# Designing a minibinder against an SRPBCC family protein

The target is an SRPBCC family protein from Gammaproteobacteria.

Target sequence: MHKIVVSTVANVSMEQAWARLSDLSQAHQYVPDLTGTEITTENKQGVGASRYVYSNRAPLIETVTEWHEGQGFKLKLHNDQDDTVPPLFTRATFEYALQAEGEQQTRLTNTFEFEMKWGAFGNLLIKLAKPQVRALQEQIVAGQRLYYETGNKAPRDDVVALLKAGAVDGH

Starting binder sequence: MSEEERELRERFKELVKRLYEKFNGPGAKMSEEAAEEVLEFFDNYFNDEAEEEFVRRVEKALR

A model of the two together, with the target as the first chain:
């Protein structure tokens, strides 16, 4: 079991953050390298809602497994509709969580949990890749903050500047 | 795919196979199919900068 937790505080109300986060069609506004998002299920929110996230690579599928109205949700990551996990993962889940810290301050906390194929060797591979996995997670939560605050996808330079300022906490 | 890209992909797989042998001890061999699966994972989920940093960390671990 591997777990990466990142967080930052966005200068928006919890209601404003939730309005942005709960629109499942918008992952490409804050996840680096995504070019599009397409909800594929009739329900657009809640448990069982599912989406393709597009890049220059094979699409990844994200399916809601937990929905906490106004507060967050949890996704499973998979490659196809029969629940096949990406090549080296045996399980991969991503959780978005919001917590009010003031009237116009909302803490965004993202948790990426995963298990690796091939036992101890898979764990070695991911240990060597962990800084890159963490960097991606930090970019996502920084991108979320900037997207929520401005209403637009942030330029890469703005995301980098936020990270250099130490605005993102990680574990 | 260019010849340069093919050579880089073969180099990546060779490094992963060497890491496997070092980790599991003399005589342990990773199959070509398994090495290809590692390459596919990195191709699908990491950008070029992240892959290059991973390669550097593998090379350090092999020393």
């Amino acid at each position: 079991m591997h777990k990466i937790v990142v967080s930052t505080v966005a200068n928006v109300s919890m209601e404003q953050a939730w309005a942005r986060l709960s629109d499942l069609s918008q992952a490409h506004q804050y996840v680096p390298d995504l070019t599009g998002t397409e909800i594929t299920t009739e329900n657009k929110q809640g448990v069982g809602a599912s989406r393709y996230v597009y890049s220059n690579r094979a699409p990844l599928i994200e399916t809601v497994t937990e929905w906490h109205e106004g507060q967050g949700f949890k996704l499973k990551l998979h490659n196809d509709q029969d629940d096949t996990v990406p090549p080296l993962f045996t399980r991969a889940t991503f959780e978005y969580a919001l917590q009010a810290e003031g009237e116009q301050q909302t803490r965004l906390t993202n948790t990426f949990e995963f298990e690796m194929k091939w036992g101890a060797f898979g764990n070695l591979l991911i240990k060597l890749a962990k800084p890159q996995v963490r960097a991606l997670q930090e970019q996502i939560v920084a991108g979320q903050r900037l997207y929520y605050e401005t209403g637009n996808k942030a330029p890469r330079d703005d995301v980098v500047a936020l990270l250099k300022a130490g605005a993102v906490d990680g574990h | 795919m260019s010849e340069e890209e093919r050579e880089l992909r073969e180099r990546f797989k060779e490094l992963v196979k060497r890491l496997y042998e070092k980790f599991n001890g003399p005589g342990a061999k990773m199959s070509e199919e398994a090495a290809e699966e590692v390459l596919e994972f990195f191709d699908n989920y990491f950008n070029d900068e992240a892959e290059e940093e991973f390669v550097r960390r593998v090379e350090k671990a092999l020393r």

All structures and binding effects described here come from prediction, not from measurement.

## Design 1

The template, meaning the best design so far, is at first the starting binder. Its V38, in helix 2, packs against target L88, W118 and L125. Would changing V to F at position 38 alter predicted binding?

Result: Yes, binding is predicted to be much weaker, and the template stands. F38 keeps those partners and adds target F121, but binder E37 loses its packing against target K117 and W118. The ring is probably too bulky here and disturbs its neighbors.

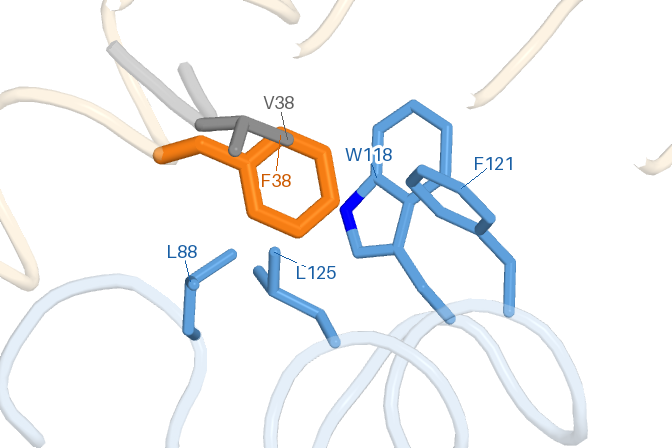
V to F at binder position 38 beside target L88, W118, F121 and L125, with the old side chain gray, the new one orange and target residues blue. Only one of the repeated predictions is pictured each time, with dashes for its possible hydrogen bonds; the text counts only contacts that most of the models share.

## Design 2

Binder D43, in helix 2, forms a backbone hydrogen bond with target R57. If the binder carried D to S at position 43, would its predicted binding get stronger?

Result: No, it is expected to weaken, so D43 stays. The hydrogen bond survives, while binder E49 loses its salt bridge to target R156. The local contacts do not explain the decline.

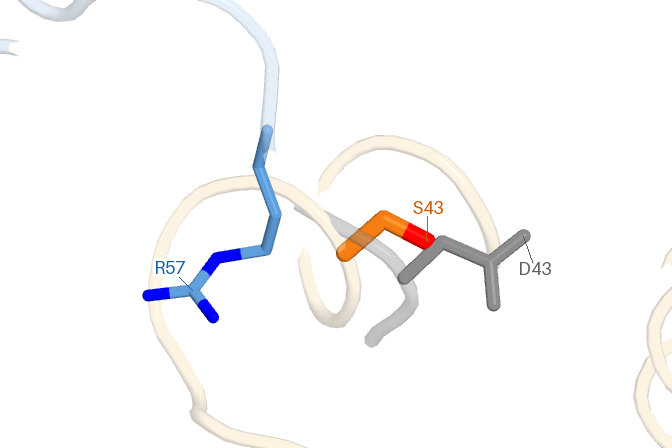
D to S at binder position 43, with target R57.

## Design 3

In binder helix 1, Y20 rests on target F121, and F23 on target A120, F121 and L124. Which direction does predicted binding move with Y to H at position 20 and F to L at position 23?

Result: Sharply downward, and neither change is kept. The model cannot place this binder with confidence, so its contacts are unknown. Shrinking both aromatic side chains may leave a hydrophobic patch poorly covered, though their separate effects cannot be told apart.

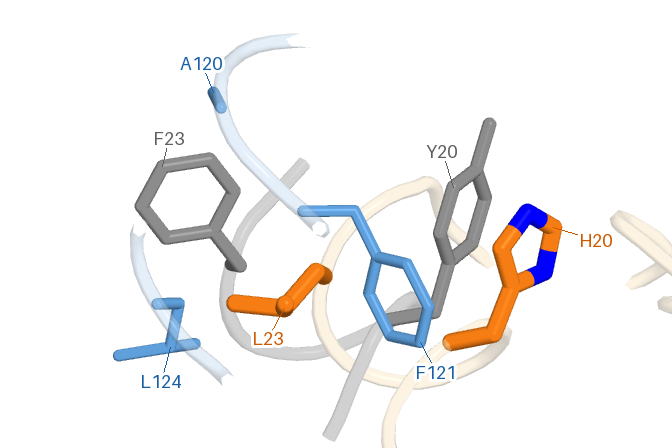
Y to H at binder position 20 and F to L at position 23, with target A120, F121 and L124.

## Design 4

Binder F46, in the loop after helix 2, packs against target Q132 and V133, and its backbone hydrogen bonds to target R57. What does F to L at position 46 do to the computed strength of the complex?

Result: It weakens the modelled complex, and F46 remains. Leucine still touches Q132 and V133, but the hydrogen bond disappears and binder F54 loses target A129. The broad, flat ring probably fills this site better than a branched chain.

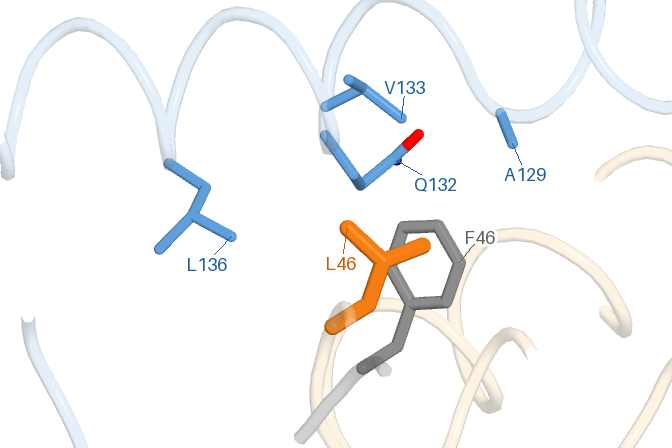
F to L at binder position 46, with target A129, Q132, V133 and L136.

## Design 5

The binder's own R57, in helix 3, hydrogen bonds to the backbone of target L128 and lies against L128 and P131. How does R to F at position 57 alter the predicted interaction?

Result: The predicted interaction is greatly diminished, and the change is dropped. No reliable binding position emerges. Phenylalanine cannot donate a side-chain hydrogen bond, which suggests that arginine's long reach and polar tip help anchor this helix.

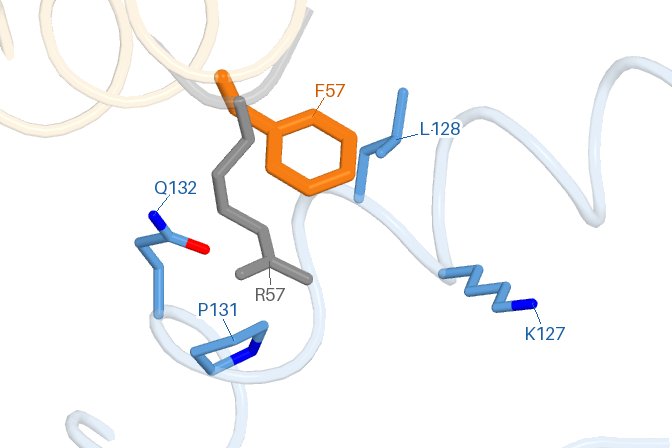
R to F at binder position 57, laid onto the earlier design's pose, with target K127, L128, P131 and Q132.

## Design 6

Binder V38 sits against target L88, W118 and L125. Would V to T at position 38 leave the binder binding any differently from the template?

Result: No, predicted binding is essentially the same, and the template keeps valine. T38 touches only L88, while binder F41 picks up target M116. Threonine resembles valine in shape, so size seems to matter more here than strict hydrophobicity. The salt bridge from binder E49 to target R156 also vanishes, suggesting that it is dispensable.

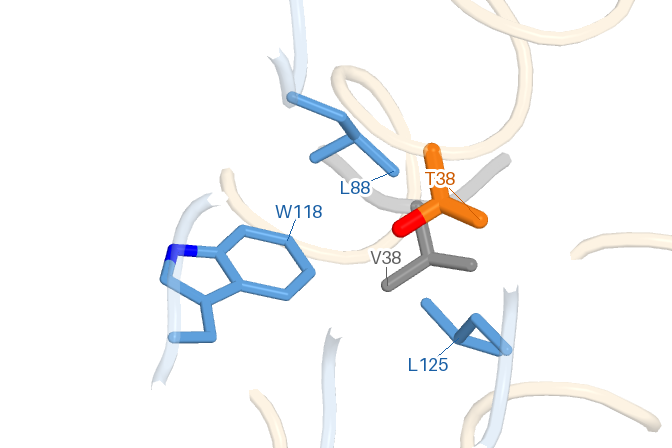
V to T at binder position 38, with target L88, W118 and L125.

## Design 7

Binder Y20, in helix 1, packs against target F121. If the binder carried Y to L at position 20, would its predicted binding get stronger?

Result: No, it is computed to weaken, so Y20 stays. L20 still reaches F121, but binder M30 loses target W118. The larger tyrosine may support the surrounding cluster of side chains in a way leucine cannot.

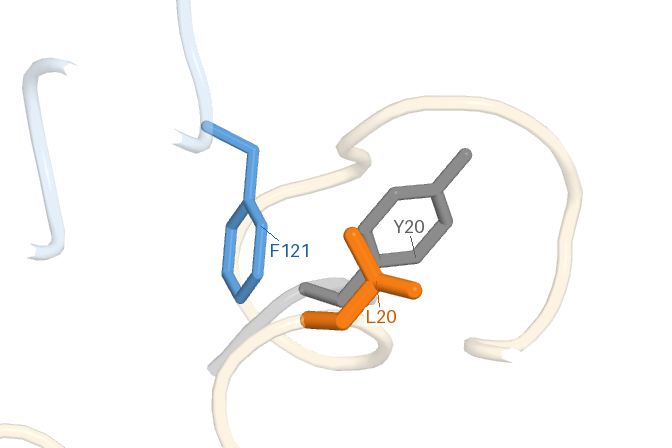
Y to L at binder position 20, with target F121.

## Design 8

In binder helix 2, E37 packs against target L88, K117 and W118 and forms a salt bridge with K117. Binder N44 only grazes target R57 and P87. Which direction does predicted binding move with E to D at position 37 and N to D at position 44?

Result: Downward, and both changes are discarded. D37 keeps the salt bridge and W118 and gains target P87, but no longer packs against L88 or K117. D44 settles against target R57. Glutamate's extra length may provide useful packing, although either change could be responsible.

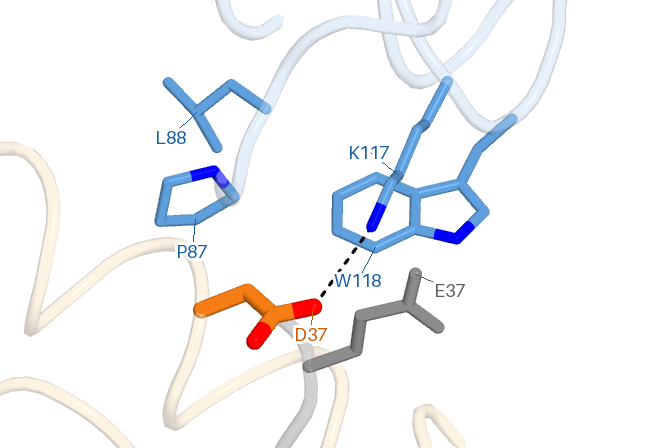
E to D at binder position 37, with target P87, L88, K117 and W118.

## Design 9

Binder L19, in helix 1, contacts target F121, L124 and L128, while binder E49, in helix 3, pairs with target R156. What do L to V at position 19 and E to K at position 49 do to the computed strength of the complex?

Result: They greatly weaken the modelled complex, and the template stands. The binder's placement becomes uncertain. Valine may fit the hydrophobic patch poorly, and lysine may repel R156, but this design cannot separate those possibilities.

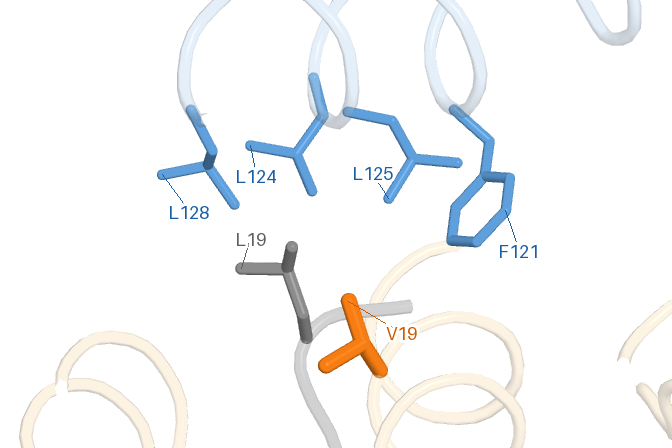
L to V at binder position 19, with target F121, L124, L125 and L128.

## Design 10

Binder F41, in helix 2, packs against L88 and F89 in a target loop. How does F to V at position 41 alter the predicted interaction?

Result: The predicted interaction is diminished, so F41 is retained. V41 touches target P87 and L88 but misses F89, and binder E37 stops packing against target K117. Valine is probably too small to replace the ring against this nonpolar loop.

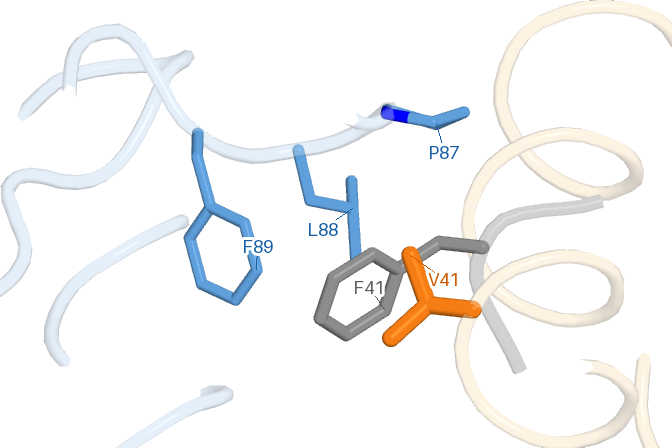
F to V at binder position 41, with target P87, L88 and F89.

## Design 11

Binder D43 hydrogen bonds through its backbone to target R57. Would D to N at position 43 make predicted binding any different from the template's?

Result: No, essentially no difference is expected, and D43 stays. N43 makes only slight contact with target R57, so neither the charge nor the hydrogen bond appears essential. Asparagine preserves aspartate's shape, which may be why it is tolerated where serine is not.

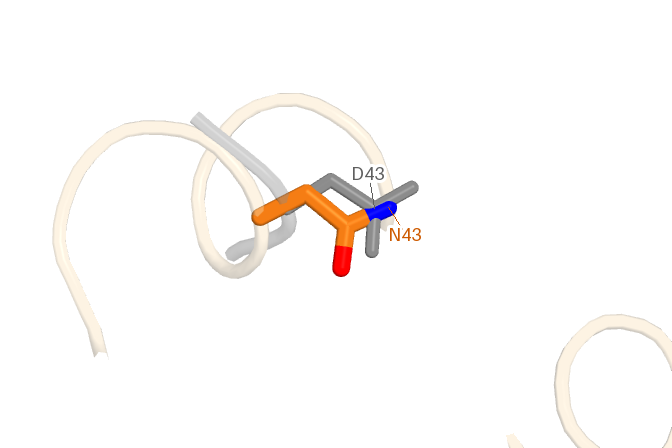
D to N at binder position 43, with no target residue near enough to be drawn.

## Design 12

Binder N24, in helix 1, has no consistent target contact, and binder A34, in helix 2, touches target W118. If the binder carried N to Y at position 24 and A to N at position 34, would its predicted binding get stronger?

Result: Yes, it is predicted to strengthen, and this design becomes the template, with both changes. Y24 joins the aromatic side chains around target F121, while N34 maintains contact with W118. Extra cover for F121 is a plausible cause, but neither change is tested alone.

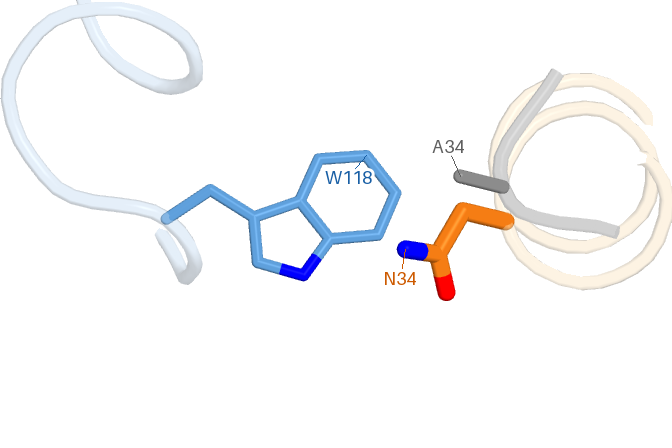
A to N at binder position 34, with target W118.

## Design 13

In the new template, the binder's loop residue F46 packs against target Q132 and V133 without the hydrogen bond to target R57. Which direction does predicted binding move with F to L at position 46 in this setting?

Result: Downward, so F46 stays. L46 contacts target V133 and L136 and gains the backbone hydrogen bond, but leaves Q132. Binder L19 and R57 both stop packing against target L128. Leucine fares worse with or without the hydrogen bond, pointing to the ring's fit as the likelier factor.

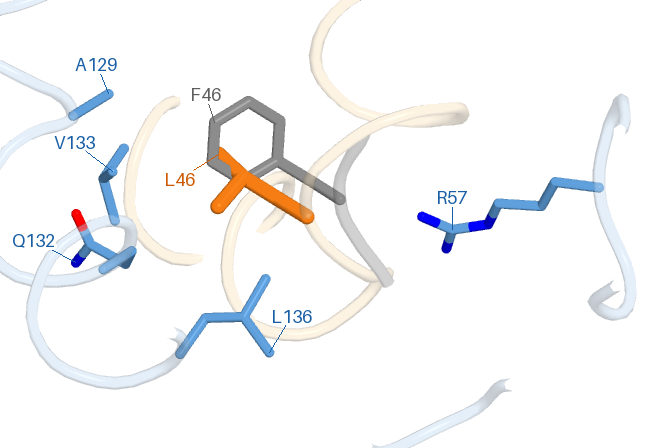
F to L at binder position 46, with target R57, A129, Q132, V133 and L136.

## Design 14

Binder Y45, at the end of helix 2, packs against target L60, P86 and F89 in this template. What does Y to F at position 45 do to the computed strength of the complex?

Result: It strengthens the modelled complex, and F45 enters the template. The ring keeps the same partners, while binder E37 gains target P87 and a hydrogen bond to the backbone of target L88. Some binder packing against target L125 and L128 is lost. Tyrosine's hydrogen bond to target N79, seen in the starting design, is already absent beforehand, so removing the hydroxyl may spare the cost of burying an unpaired polar group.

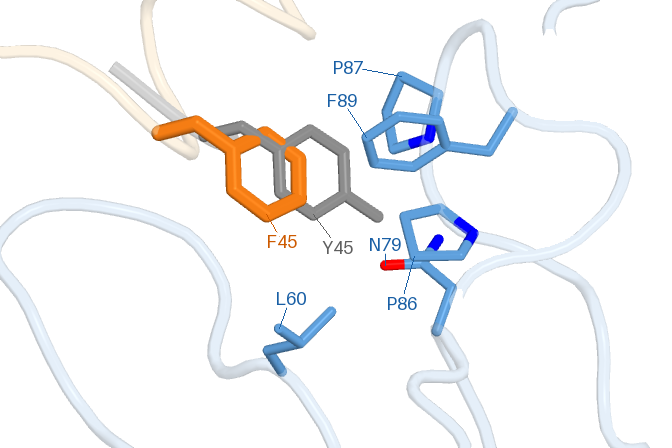
Y to F at binder position 45, with target L60, N79, P86, P87 and F89.

## Design 15

Binder E40, in helix 2, leans on target P87. How does E to L at position 40 alter the predicted interaction?

Result: It leaves the predicted interaction about the same, and E40 remains. L40 touches the same proline and nothing new. The nonpolar stem of glutamate probably supplies all the packing this position offers.

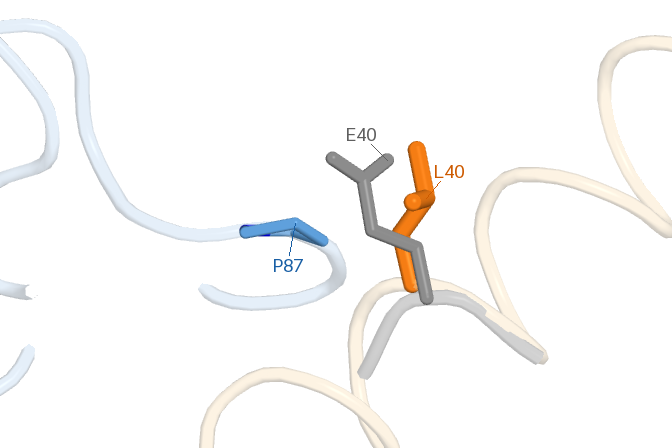
E to L at binder position 40, with target P87.

## Design 16

Binder L19, in helix 1, now contacts target F121 and L124, and binder N34, in helix 2, contacts target W118. Would L to I at position 19 and N to Y at position 34 alter predicted binding?

Result: Yes, binding is expected to be far weaker, and neither change is kept. I19 adds target L125 and L128, and Y34 stays on W118. However, binder M30 loses W118, and binder E37 loses target P87 and its hydrogen bond to target L88. Either isoleucine's branching near the backbone or tyrosine's bulk might distort the fit despite the added contacts.

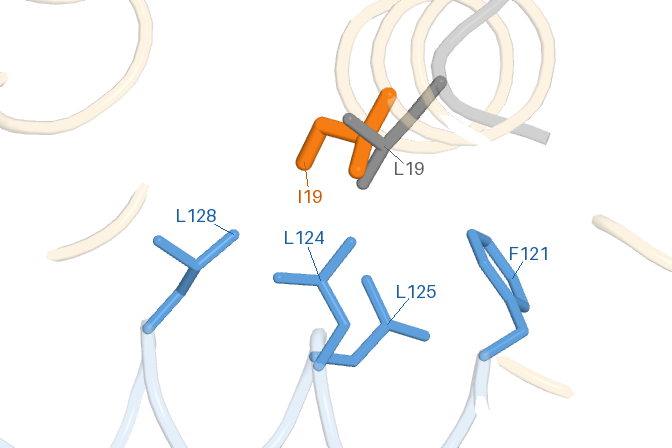
L to I at binder position 19, with target F121, L124, L125 and L128.

## Design 17

Binder F23, in helix 1, covers target A120, F121 and L124. If the binder carried F to W at position 23, would its predicted binding get stronger?

Result: No, it is predicted to weaken, so F23 stays. W23 has the same partners, and binder E49 loses its salt bridge to target R156, a loss tolerated in design 6. The contacts offer no clear explanation, though the larger ring may fit less comfortably.

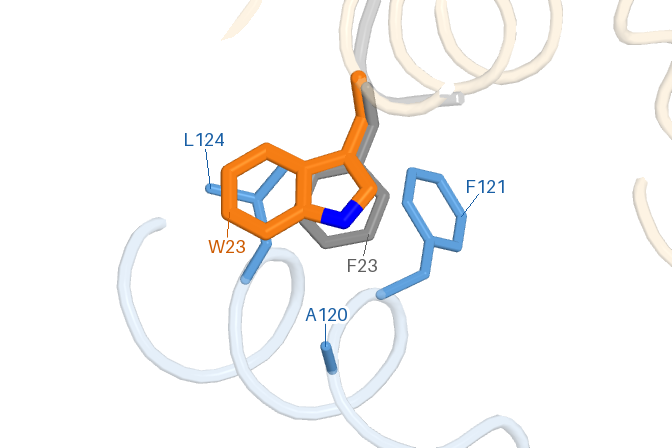
F to W at binder position 23, with target A120, F121 and L124.

## Design 18

Binder F41, in helix 2, now packs against target P87, L88 and F89, and binder E53, in helix 3, against target Q132. Which direction does predicted binding move with F to L at position 41 and E to D at position 53?

Result: Steeply downward, and the template stands. L41 keeps L88 and F89 but loses P87. D53 still touches Q132, while binder R57 stops packing against target L128. The decline is consistent with position 41 needing its ring, as design 10 suggests, but the shorter side chain at 53 may contribute.

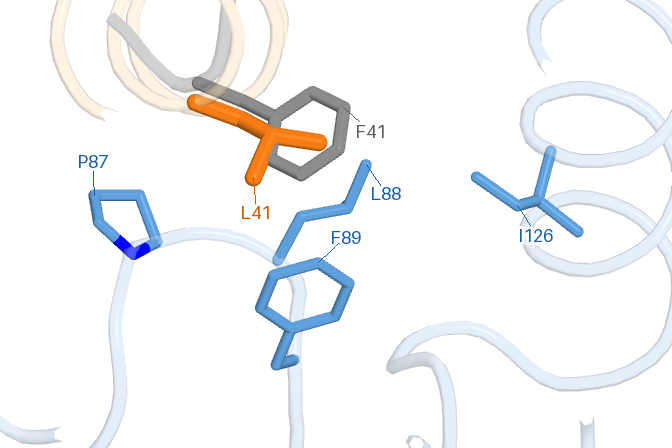
F to L at binder position 41, with target P87, L88, F89 and I126.

## Design 19

Binder N44, in helix 2, only brushes target R57, A58 and P87. What does N to Q at position 44 do to the computed strength of the complex?

Result: It strengthens the modelled complex, and Q44 is carried forward. Glutamine hydrogen bonds to target N79 and to the backbone of target P59. Its extra methylene probably brings the amide within reach of these partners, outweighing the loss of packing between binder V38 and target L125 and between binder F42 and target A129.

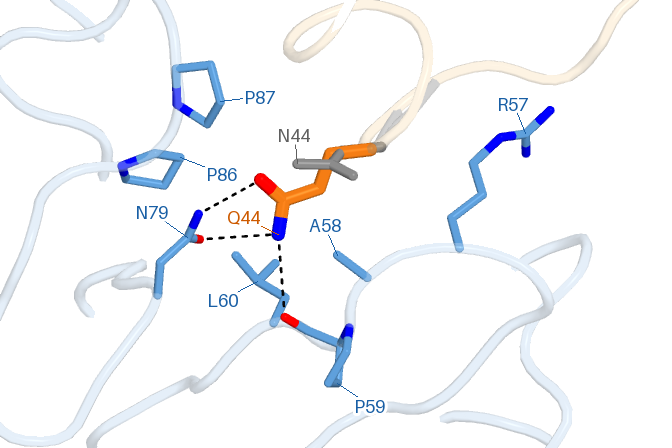
N to Q at binder position 44, with target R57, A58, P59, L60, N79, P86 and P87.

## What this target wants from a binder

Design 19 is the best overall, with a confidently modelled interface and far stronger predicted binding than the start. It carries N to Y at position 24, A to N at 34, N to Q at 44 and Y to F at 45.

Final binder sequence: MSEEERELRERFKELVKRLYEKFYGPGAKMSEENAEEVLEFFDQFFNDEAEEEFVRRVEKALR

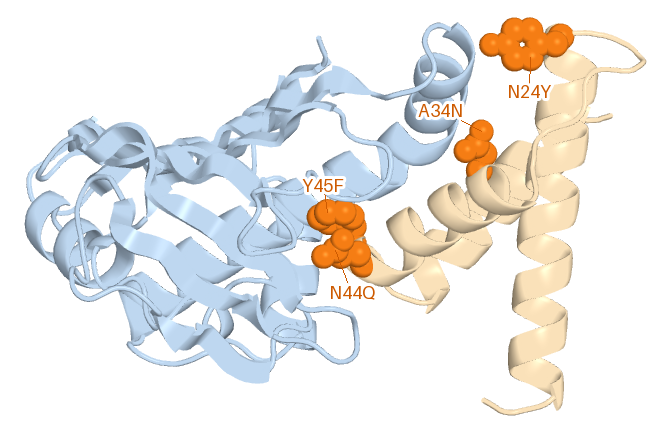
The whole final complex, with the target pale blue, the binder pale orange and the side chains that differ from the start as orange spheres.

The predictions favor close hydrophobic cover around target F121 and L124, supplied by binder L19, Y20 and F23, with Y24 and N34 helping as a pair near target F121 and W118. They also favor phenylalanine at binder positions 41, 45 and 46, facing the target's P86 to F89 loop, L60, Q132 and V133. Binder position 38 suits a compact residue such as valine or threonine.

Among polar residues, the predictions favor long side chains that reach specific partners: binder Q44 for target P59 and N79, binder R57 for the backbone of target L128 and, less certainly, binder E37 for target K117 and L88. Charge appears optional at binder positions 40 and 43.

In the binder, the predictions argue against shrinking the rings at 20, 41 and 46, adding bulk at 23 or 38, and placing serine at 43 or phenylalanine at 57. Valine and isoleucine at 19 are also suspect, though each is tested only alongside another change.